# Substitutions in a Minibinder against a Buttiauxella Phage Protein

The target is a phage protein from Buttiauxella, and the sequence used may be one domain of it. All structures and binding outcomes described here are predictions from a computational model; none has been measured in an experiment.

Target sequence: MFSQIFTLNKISPDVAETIADENVFSYFVFNNDKTVTVKFPGGIIHDTYPCHHCALEEVTRIWFLIREAEIKTQCRYSFAAYSIEQAS

Starting binder sequence: GKIVRYYEINPQLSPEAEELRRMAREFGEALVNLLSEMFGKDVEIEVYIDPKKGTITFVIFIQ

Predicted starting complex, target first:
Amino acid sequence: MFSQIFTLNKISPDVAETIADENVFSYFVFNNDKTVTVKFPGGIIHDTYPCHHCALEEVTRIWFLIREAEIKTQCRYSFAAYSIEQAS
Amino acid sequence: GKIVRYYEINPQLSPEAEELRRMAREFGEALVNLLSEMFGKDVEIEVYIDPKKGTITFVIFIQ
Repeated sequence: MFSQIFTLNKISPDVAETIADENVFSYFVFNNDKTVTVKFPGGIIHDTYPCHHCALEEVTRIWFLIREAEIKTQCRYSFAAYSIEQAS
Repeated sequence: GKIVRYYEINPQLSPEAEELRRMAREFGEALVNLLSEMFGKDVEIEVYIDPKKGTITFVIFIQ
């Protein structure tokens, strides 16, 4: 059994940040057409999703995958570093 | 089963607060379903809504 805290913080009507382990993990940009664009720190645009809870689901899945990789390797990963590891 | 509990901090009576409550309910339902499927077991989520700060906090318990 373990617990995890994940916070969504609206910093403007059009932008929210997701926070895990007291660090911003991603940004949601709420578009006029009801889609949500997910960005990661460092200016990385990940993808655009058809709804805000779809975006949250994907970001949460990615976070847990990165967390699992960190536990296994005992290394910290940014999204960029994790993506490079998965490509090799 | 799946358990989602909602708690509100600093309640407000504004359209922005109502939208945050709606988002939190939608997010909580989506997350509990996703995580229960991902981990293949019961997941419990506490959702804390703070309309004054504009935050939704998910405390996720995985057995």

## F27Q/I60V

Our model suggests that F27Q/I60V strongly hinders recognition of the target, so the parent sequence stays as it is. In the parent, Phe27 on binder helix 1 lies against target Leu8, His52, His53 and Leu56, while Ile60 on strand 3 forms a backbone-to-backbone hydrogen bond with target Gln4. The mutant is not placed confidently, so its new contacts cannot be read. The contacts do not show which substitution is responsible, and the mildness of Ile to Val makes the size of the loss harder to explain.

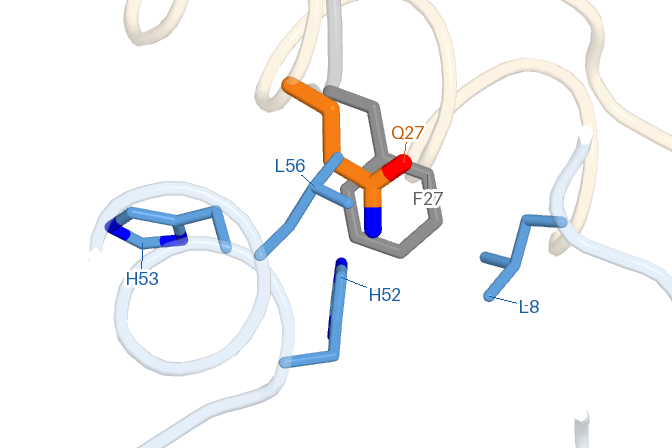
Close-up of F27Q, with the old side chain in gray, the new one in orange and target residues Leu8, His52, His53 and Leu56 in blue. Here and below, any dashes link polar atoms that lie close in one sampled model; the text goes by what most predictions agree on, which may be fewer bonds.

## L35Y/I62G

Against the target, the L35Y/I62G variant is predicted to perform on par with the parent sequence, which is retained. Leu35, on helix 1, rests against target Phe64. Tyr35 reaches further, meeting Phe2, Gln4, Thr60 and Phe64 and adding a hydrogen bond to Gln4. On strand 3, Gly62 keeps the backbone pairing of Ile62 with target Phe2 but loses its side-chain contact with Phe2 and Phe64. The larger, partly polar tyrosine may compensate for what glycine gives up, although the pair does not separate the two effects.

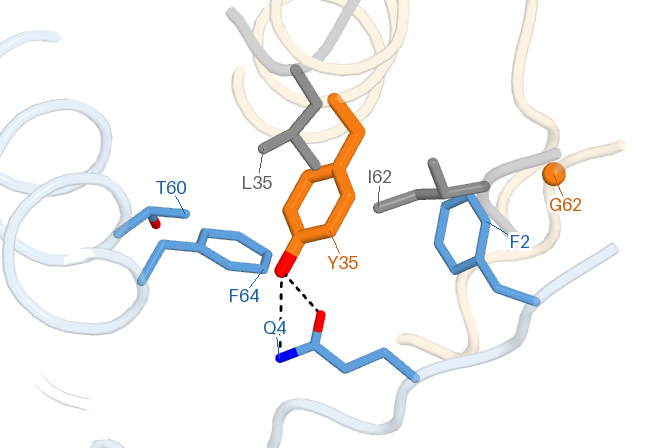
Close-up of L35Y and I62G with target residues Phe2, Gln4, Thr60 and Phe64.

## A30K/I60A

Entry — A30K/I60A, binder against the target: a large predicted regression from the parent sequence, which is kept. Ala30 is a small helix 1 residue set against target His53 and Glu57, and Ile60 pairs through its backbone with target Gln4. The model finds no reliable placement for the mutant. Lysine could in principle attract Glu57, but any such benefit does not rescue the pair. One possible reason is size, since a long side chain replaces a very small one at a packed position.

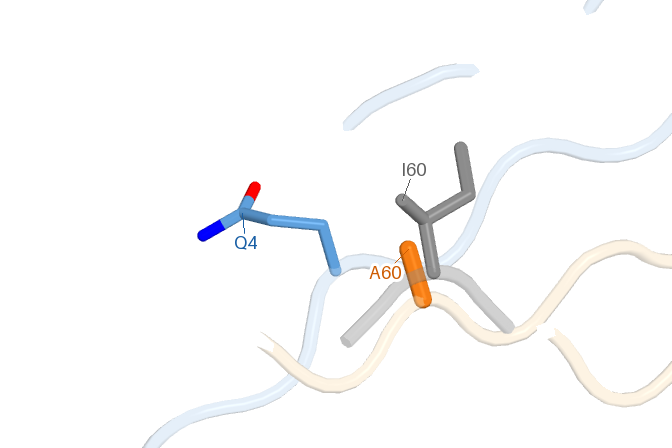
Close-up of I60A with target residue Gln4.

## I56K/V59K

Introducing I56K/V59K into the binder sharply decreases its predicted affinity for the target, and the parent sequence is unchanged. Both residues sit on strand 3. Ile56 makes a backbone-to-backbone hydrogen bond with target Leu8, and the side chain of Val59 lies against target Ile5. The mutant's pose is too uncertain to interpret. The likely difficulty is charge: two lysines are introduced beside a target strand that presents hydrophobic Leu8 and Ile5 here.

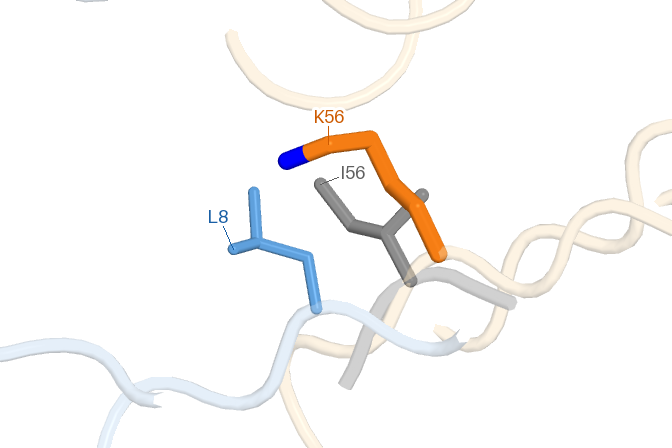
Close-up of I56K with target residue Leu8.

## L13D/Q63N

Our model suggests that L13D/Q63N does not affect recognition of the target, and the parent sequence is retained. Residue 13 lies in a binder loop with no lasting target contact before or after the change. Residue 63, also in a loop, only grazes target Met1 either way. Elsewhere, Glu26 loses its hydrogen bond to target His52 without a visible cost in the prediction. The neutral outcome is plausibly a matter of location, since neither substituted side chain does much at the interface.

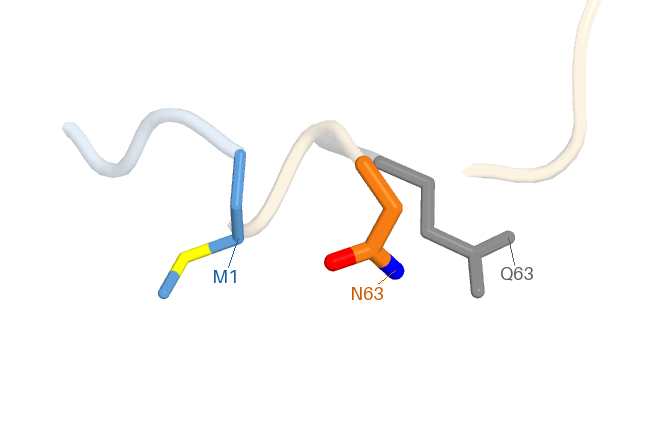
Close-up of Q63N with target residue Met1.

## I56V/V59A

Against the target, the I56V/V59A variant is predicted to perform worse than the parent sequence, which therefore stands. Val56 preserves the strand 3 backbone hydrogen bond with target Leu8. At the neighboring position, Val59 sits firmly against target Ile5, whereas Ala59 makes only marginal contact with Gln4 and Ile5. Both substitutions shorten hydrophobic side chains, and the reduced hydrophobic surface may account for the loss. Their individual shares remain unknown.

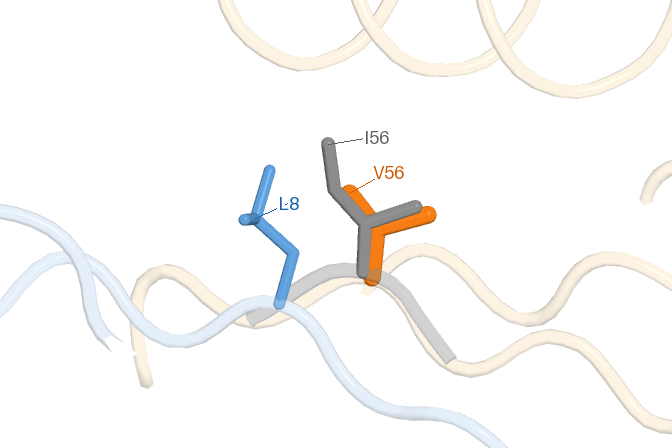
Close-up of I56V with target residue Leu8.

## E26R/I62P

Entry — E26R/I62P, binder against the target: a large predicted regression from the parent sequence, which is not replaced. Glu26, on helix 1, hydrogen-bonds to target His52. Ile62, on strand 3, pairs through its backbone with target Phe2 and also covers Phe2 and Phe64 with its side chain. No trustworthy pose emerges for the mutant. Proline has no backbone N–H and tends to disrupt strands, which may contribute here, but the charge reversal at position 26 cannot be excluded.

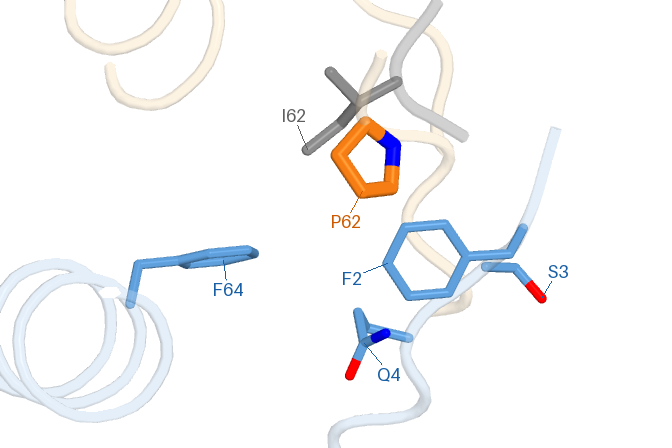
Close-up of I62P with target residues Phe2, Ser3, Gln4 and Phe64.

## L34R/G54I

Introducing L34R/G54I into the binder decreases its predicted affinity for the target, leaving the parent sequence in place. Leu34, on helix 1, contacts target Glu57 and Thr60, and Gly54, on strand 3, forms a backbone-to-backbone hydrogen bond with target Lys10. The new arrangement is not modelled with confidence. An arginine near Glu57 might look favorable on charge alone, yet the pair still loses. Bulk at position 54 is one possible cause, because isoleucine is far larger than glycine.

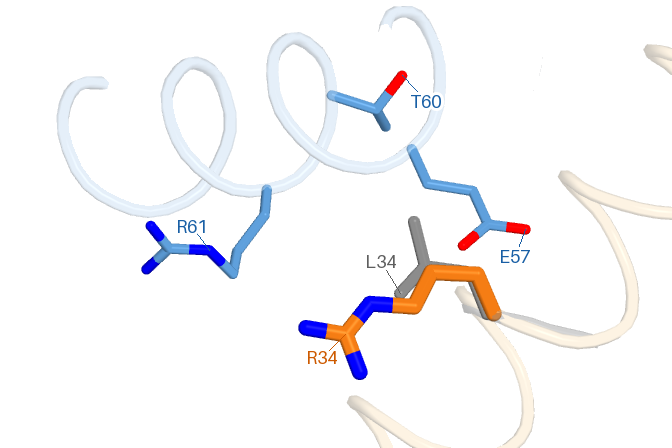
Close-up of L34R with target residues Glu57, Thr60 and Arg61.

## F27L/F39M

Our model suggests that F27L/F39M hinders recognition of the target, and the parent sequence carries on. Both positions are on helix 1. Leu27 retains contact with target His52, His53 and Leu56 but gives up Leu8. Met39 still rests against target Phe64, as Phe39 does, and binder Met23 gains a contact with His52. The contacts change little, so they explain the result only weakly. Loss of the aromatic ring at position 39, beside aromatic Phe64, is a possible factor.

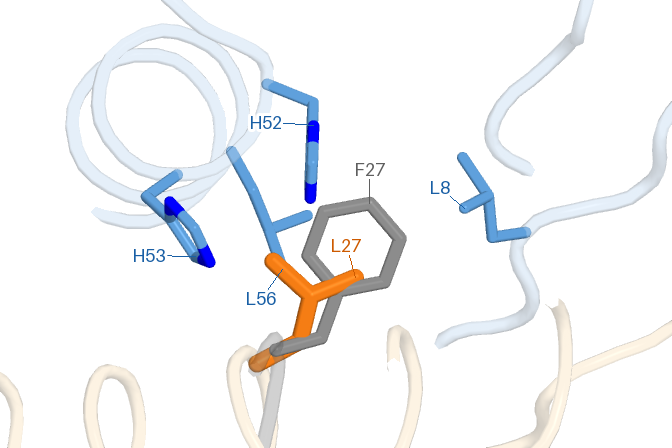
Close-up of F27L with target residues Leu8, His52, His53 and Leu56.

## L31R/I60R

Against the target, the L31R/I60R variant is predicted to perform far worse than the parent sequence, which remains the reference. Leu31, on helix 1, fits against target Leu56 and Thr60, while Ile60 on strand 3 pairs through its backbone with target Gln4. The mutant's position on the target is unresolved. Placing a positive charge where leucine meets Leu56 is a probable liability, but the second arginine arrives with it and the two cannot be separated.

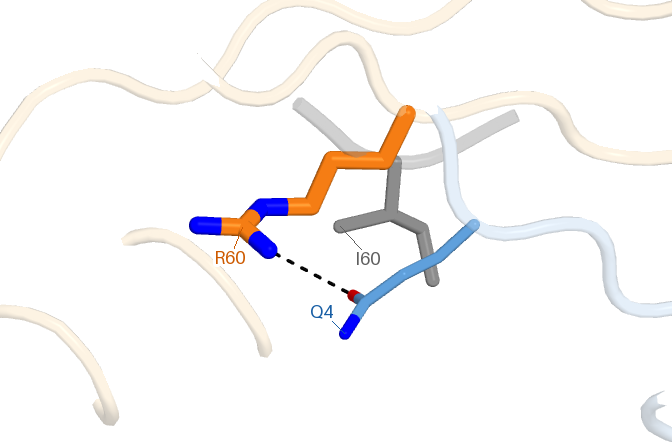
Close-up of I60R with target residue Gln4.

## I3T/G40K

Entry — I3T/G40K, binder against the target: a predicted improvement on the parent sequence, so both substitutions are carried forward. Residue 3 is on binder strand 1 and residue 40 is in a loop. Neither has a stable target contact before or after the change. The one recorded difference at the interface is elsewhere, where Ile60 now also rests against target Phe6. The direct contacts of the new side chains therefore do not explain the gain, and any effect must be indirect.

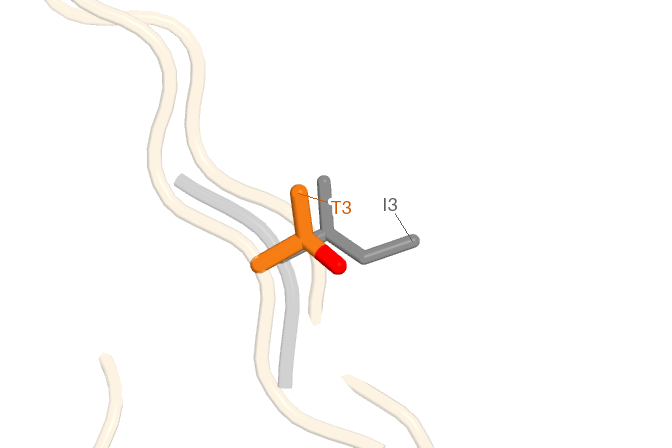
Close-up of I3T, with no target residue close enough to be drawn.

## T57P/I60N

Introducing T57P/I60N into the binder sharply decreases its predicted affinity for the target, and the new parent sequence is kept. On strand 3, Thr57 hydrogen-bonds to target Thr7, while Ile60 combines backbone pairing to Gln4 with side-chain contact to Phe6. The mutant has no dependable pose. Proline's poor compatibility with strands is a reasonable suspect, although the exchange of hydrophobic isoleucine for polar asparagine may matter as much.

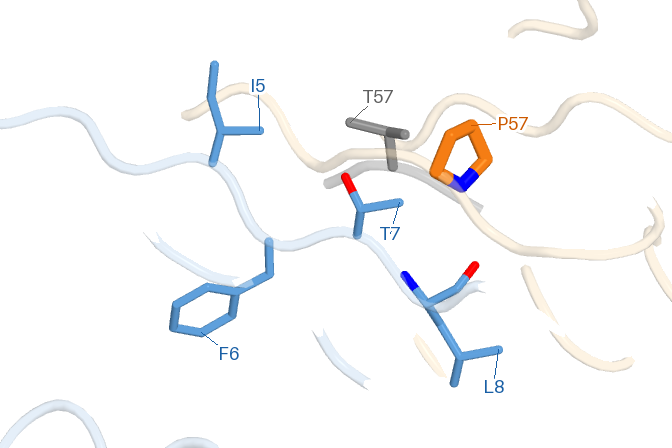
Close-up of T57P, laid onto the parent's pose, with target residues Ile5, Phe6, Thr7 and Leu8.

## L13N/F27S

Our model suggests that L13N/F27S greatly enhances recognition of the target, and the pair enters the parent sequence. Asn13, in its loop, has no lasting target contact, just like Leu13. On helix 1, Ser27 gives up the broad contact Phe27 makes with target Leu8, His52, His53 and Leu56, merely skimming the last three. Its neighbors gain instead: the backbone of Met23 hydrogen-bonds to His52, and Glu26 settles against His52 and His53. A small residue at 27 may leave room for these contacts, but the contribution of L13N is not isolated.

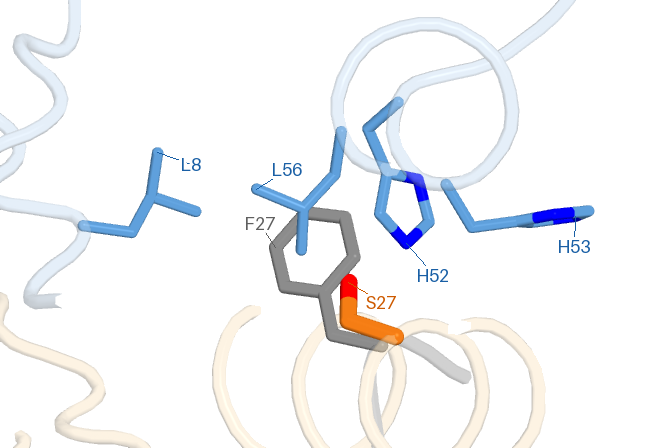
Close-up of F27S with target residues Leu8, His52, His53 and Leu56.

## S27T/F58R

Against the target, the S27T/F58R variant is predicted to perform worse than the parent sequence, which is retained. Thr27 makes fuller contact with target His53 and Leu56 than Ser27 does. On strand 3, Arg58 keeps the backbone hydrogen bond with target Phe6 but loses the side-chain contact of Phe58 with Phe6 and Leu56. Glu26 and Ala30 also withdraw from His53, and Ala30 from Glu57. Replacing an aromatic ring with a charged chain beside Phe6 and Leu56 is a likely contributor.

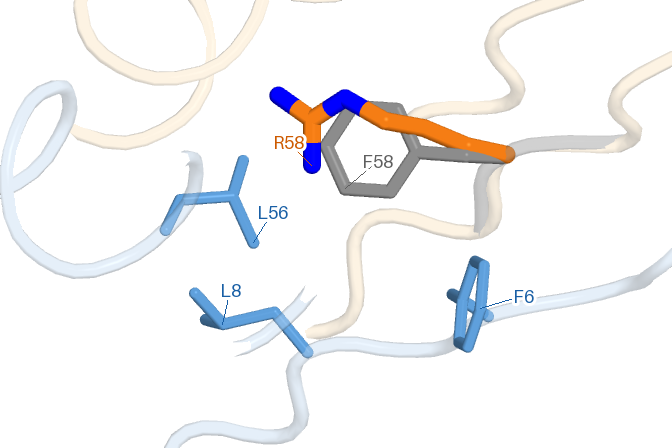
Close-up of F58R with target residues Phe6, Leu8 and Leu56.

## S27L/L34E

Entry — S27L/L34E, binder against the target: a large predicted regression from the parent sequence, which is unchanged. Leu27 restores solid contact with target His52, His53 and Leu56, but the Met23 backbone hydrogen bond to His52 and the Glu26 contact with that residue disappear. Glu34, also on helix 1, now lies against target Glu57. Repulsion between these like charges probably contributes, though the pair does not isolate it from the change at 27.

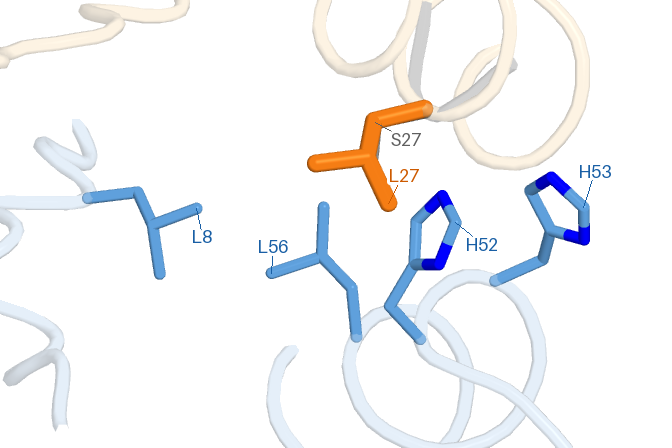
Close-up of S27L with target residues Leu8, His52, His53 and Leu56.

## L35A/I56L

Introducing L35A/I56L into the binder decreases its predicted affinity for the target, so the parent sequence persists. Ala35 no longer reaches target Phe64, which Leu35 covers from helix 1. Leu56, on strand 3, keeps both the backbone hydrogen bond and the side-chain contact with target Leu8. Contacts from Ala30 to Glu57, Thr55 to Thr7 and Ile60 to Phe6 are also lost. The shortened side chain at 35 offers a plausible reason, since it leaves less hydrophobic cover over Phe64.

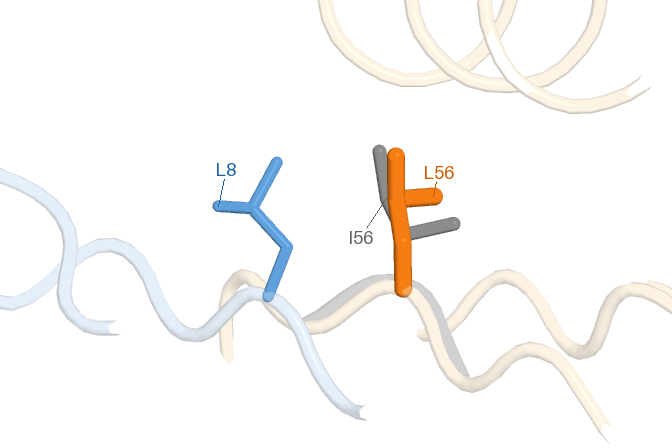
Close-up of I56L with target residue Leu8.

## L31I/M38Q

Our model suggests that L31I/M38Q strongly hinders recognition of the target, and the parent sequence is not replaced. On helix 1, Leu31 covers target Leu56 and Thr60, whereas Ile31 only brushes Thr60. Met38 rests against target Arg61 and Phe64; Gln38 touches these, Leu65 and Glu68 only lightly. The Met23 backbone hydrogen bond to His52 is lost as well. Weaker hydrophobic contact along the helix may explain the result, with polar glutamine a poorer match for Phe64.

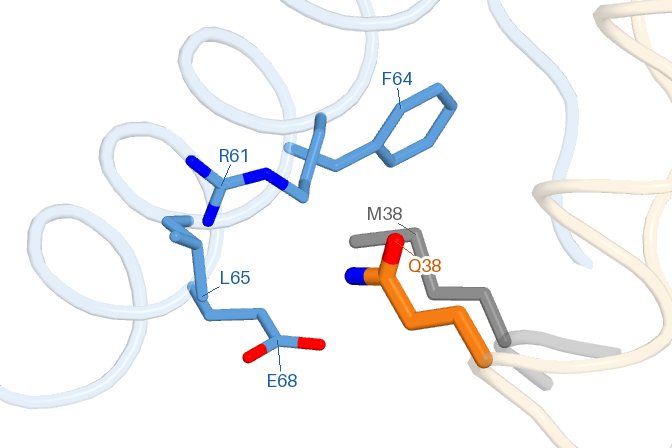
Close-up of M38Q with target residues Arg61, Phe64, Leu65 and Glu68.

## The resulting binder

The best predicted design carries I3T, L13N, F27S and G40K, and is modelled as a large improvement on the starting binder.

Final binder sequence: GKTVRYYEINPQNSPEAEELRRMARESGEALVNLLSEMFKKDVEIEVYIDPKKGTITFVIFIQ

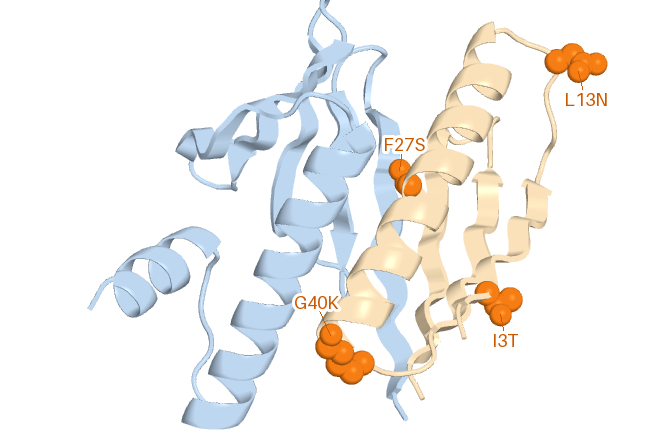
The whole final complex, with the target in pale blue, the binder in pale orange and the side chains that differ from the start as orange spheres.

## What this target wants from a binder

The predictions favor a binder that joins its strand 3 to the target strand and lays helix 1 across the target's helical surface. Binder residues 54, 56, 58, 60 and 62 pair through their backbones with target Lys10, Leu8, Phe6, Gln4 and Phe2. Proline at 57 or 62 accompanies large predicted losses and is best avoided in this strand.

Along the strand, the predictions favor isoleucine at 56 and 60, valine at 59 and phenylalanine at 58. Every replacement tried at 60, whether Val, Ala, Asn or Arg, coincides with a large loss, though always alongside a second substitution. Position 62 is less clear, as glycine is tolerated when paired with Tyr35.

On the helix, hydrophobic side chains at 31, 34, 35 and 38 suit the surface formed by target Leu56, Thr60 and Phe64. Either charge at 34 accompanies a loss, and so do arginine at 31 and glutamine at 38. Position 35 appears to accept leucine or tyrosine, while alanine may be too small.

Position 27 favors small serine, apparently because its neighbors can then engage His52 and His53. Threonine, leucine, glutamine and the original phenylalanine all appear in weaker designs, but no variant tests this position alone. Finally, the gain with I3T/G40K suggests that positions away from the interface deserve attention, even when contacts cannot explain their effect.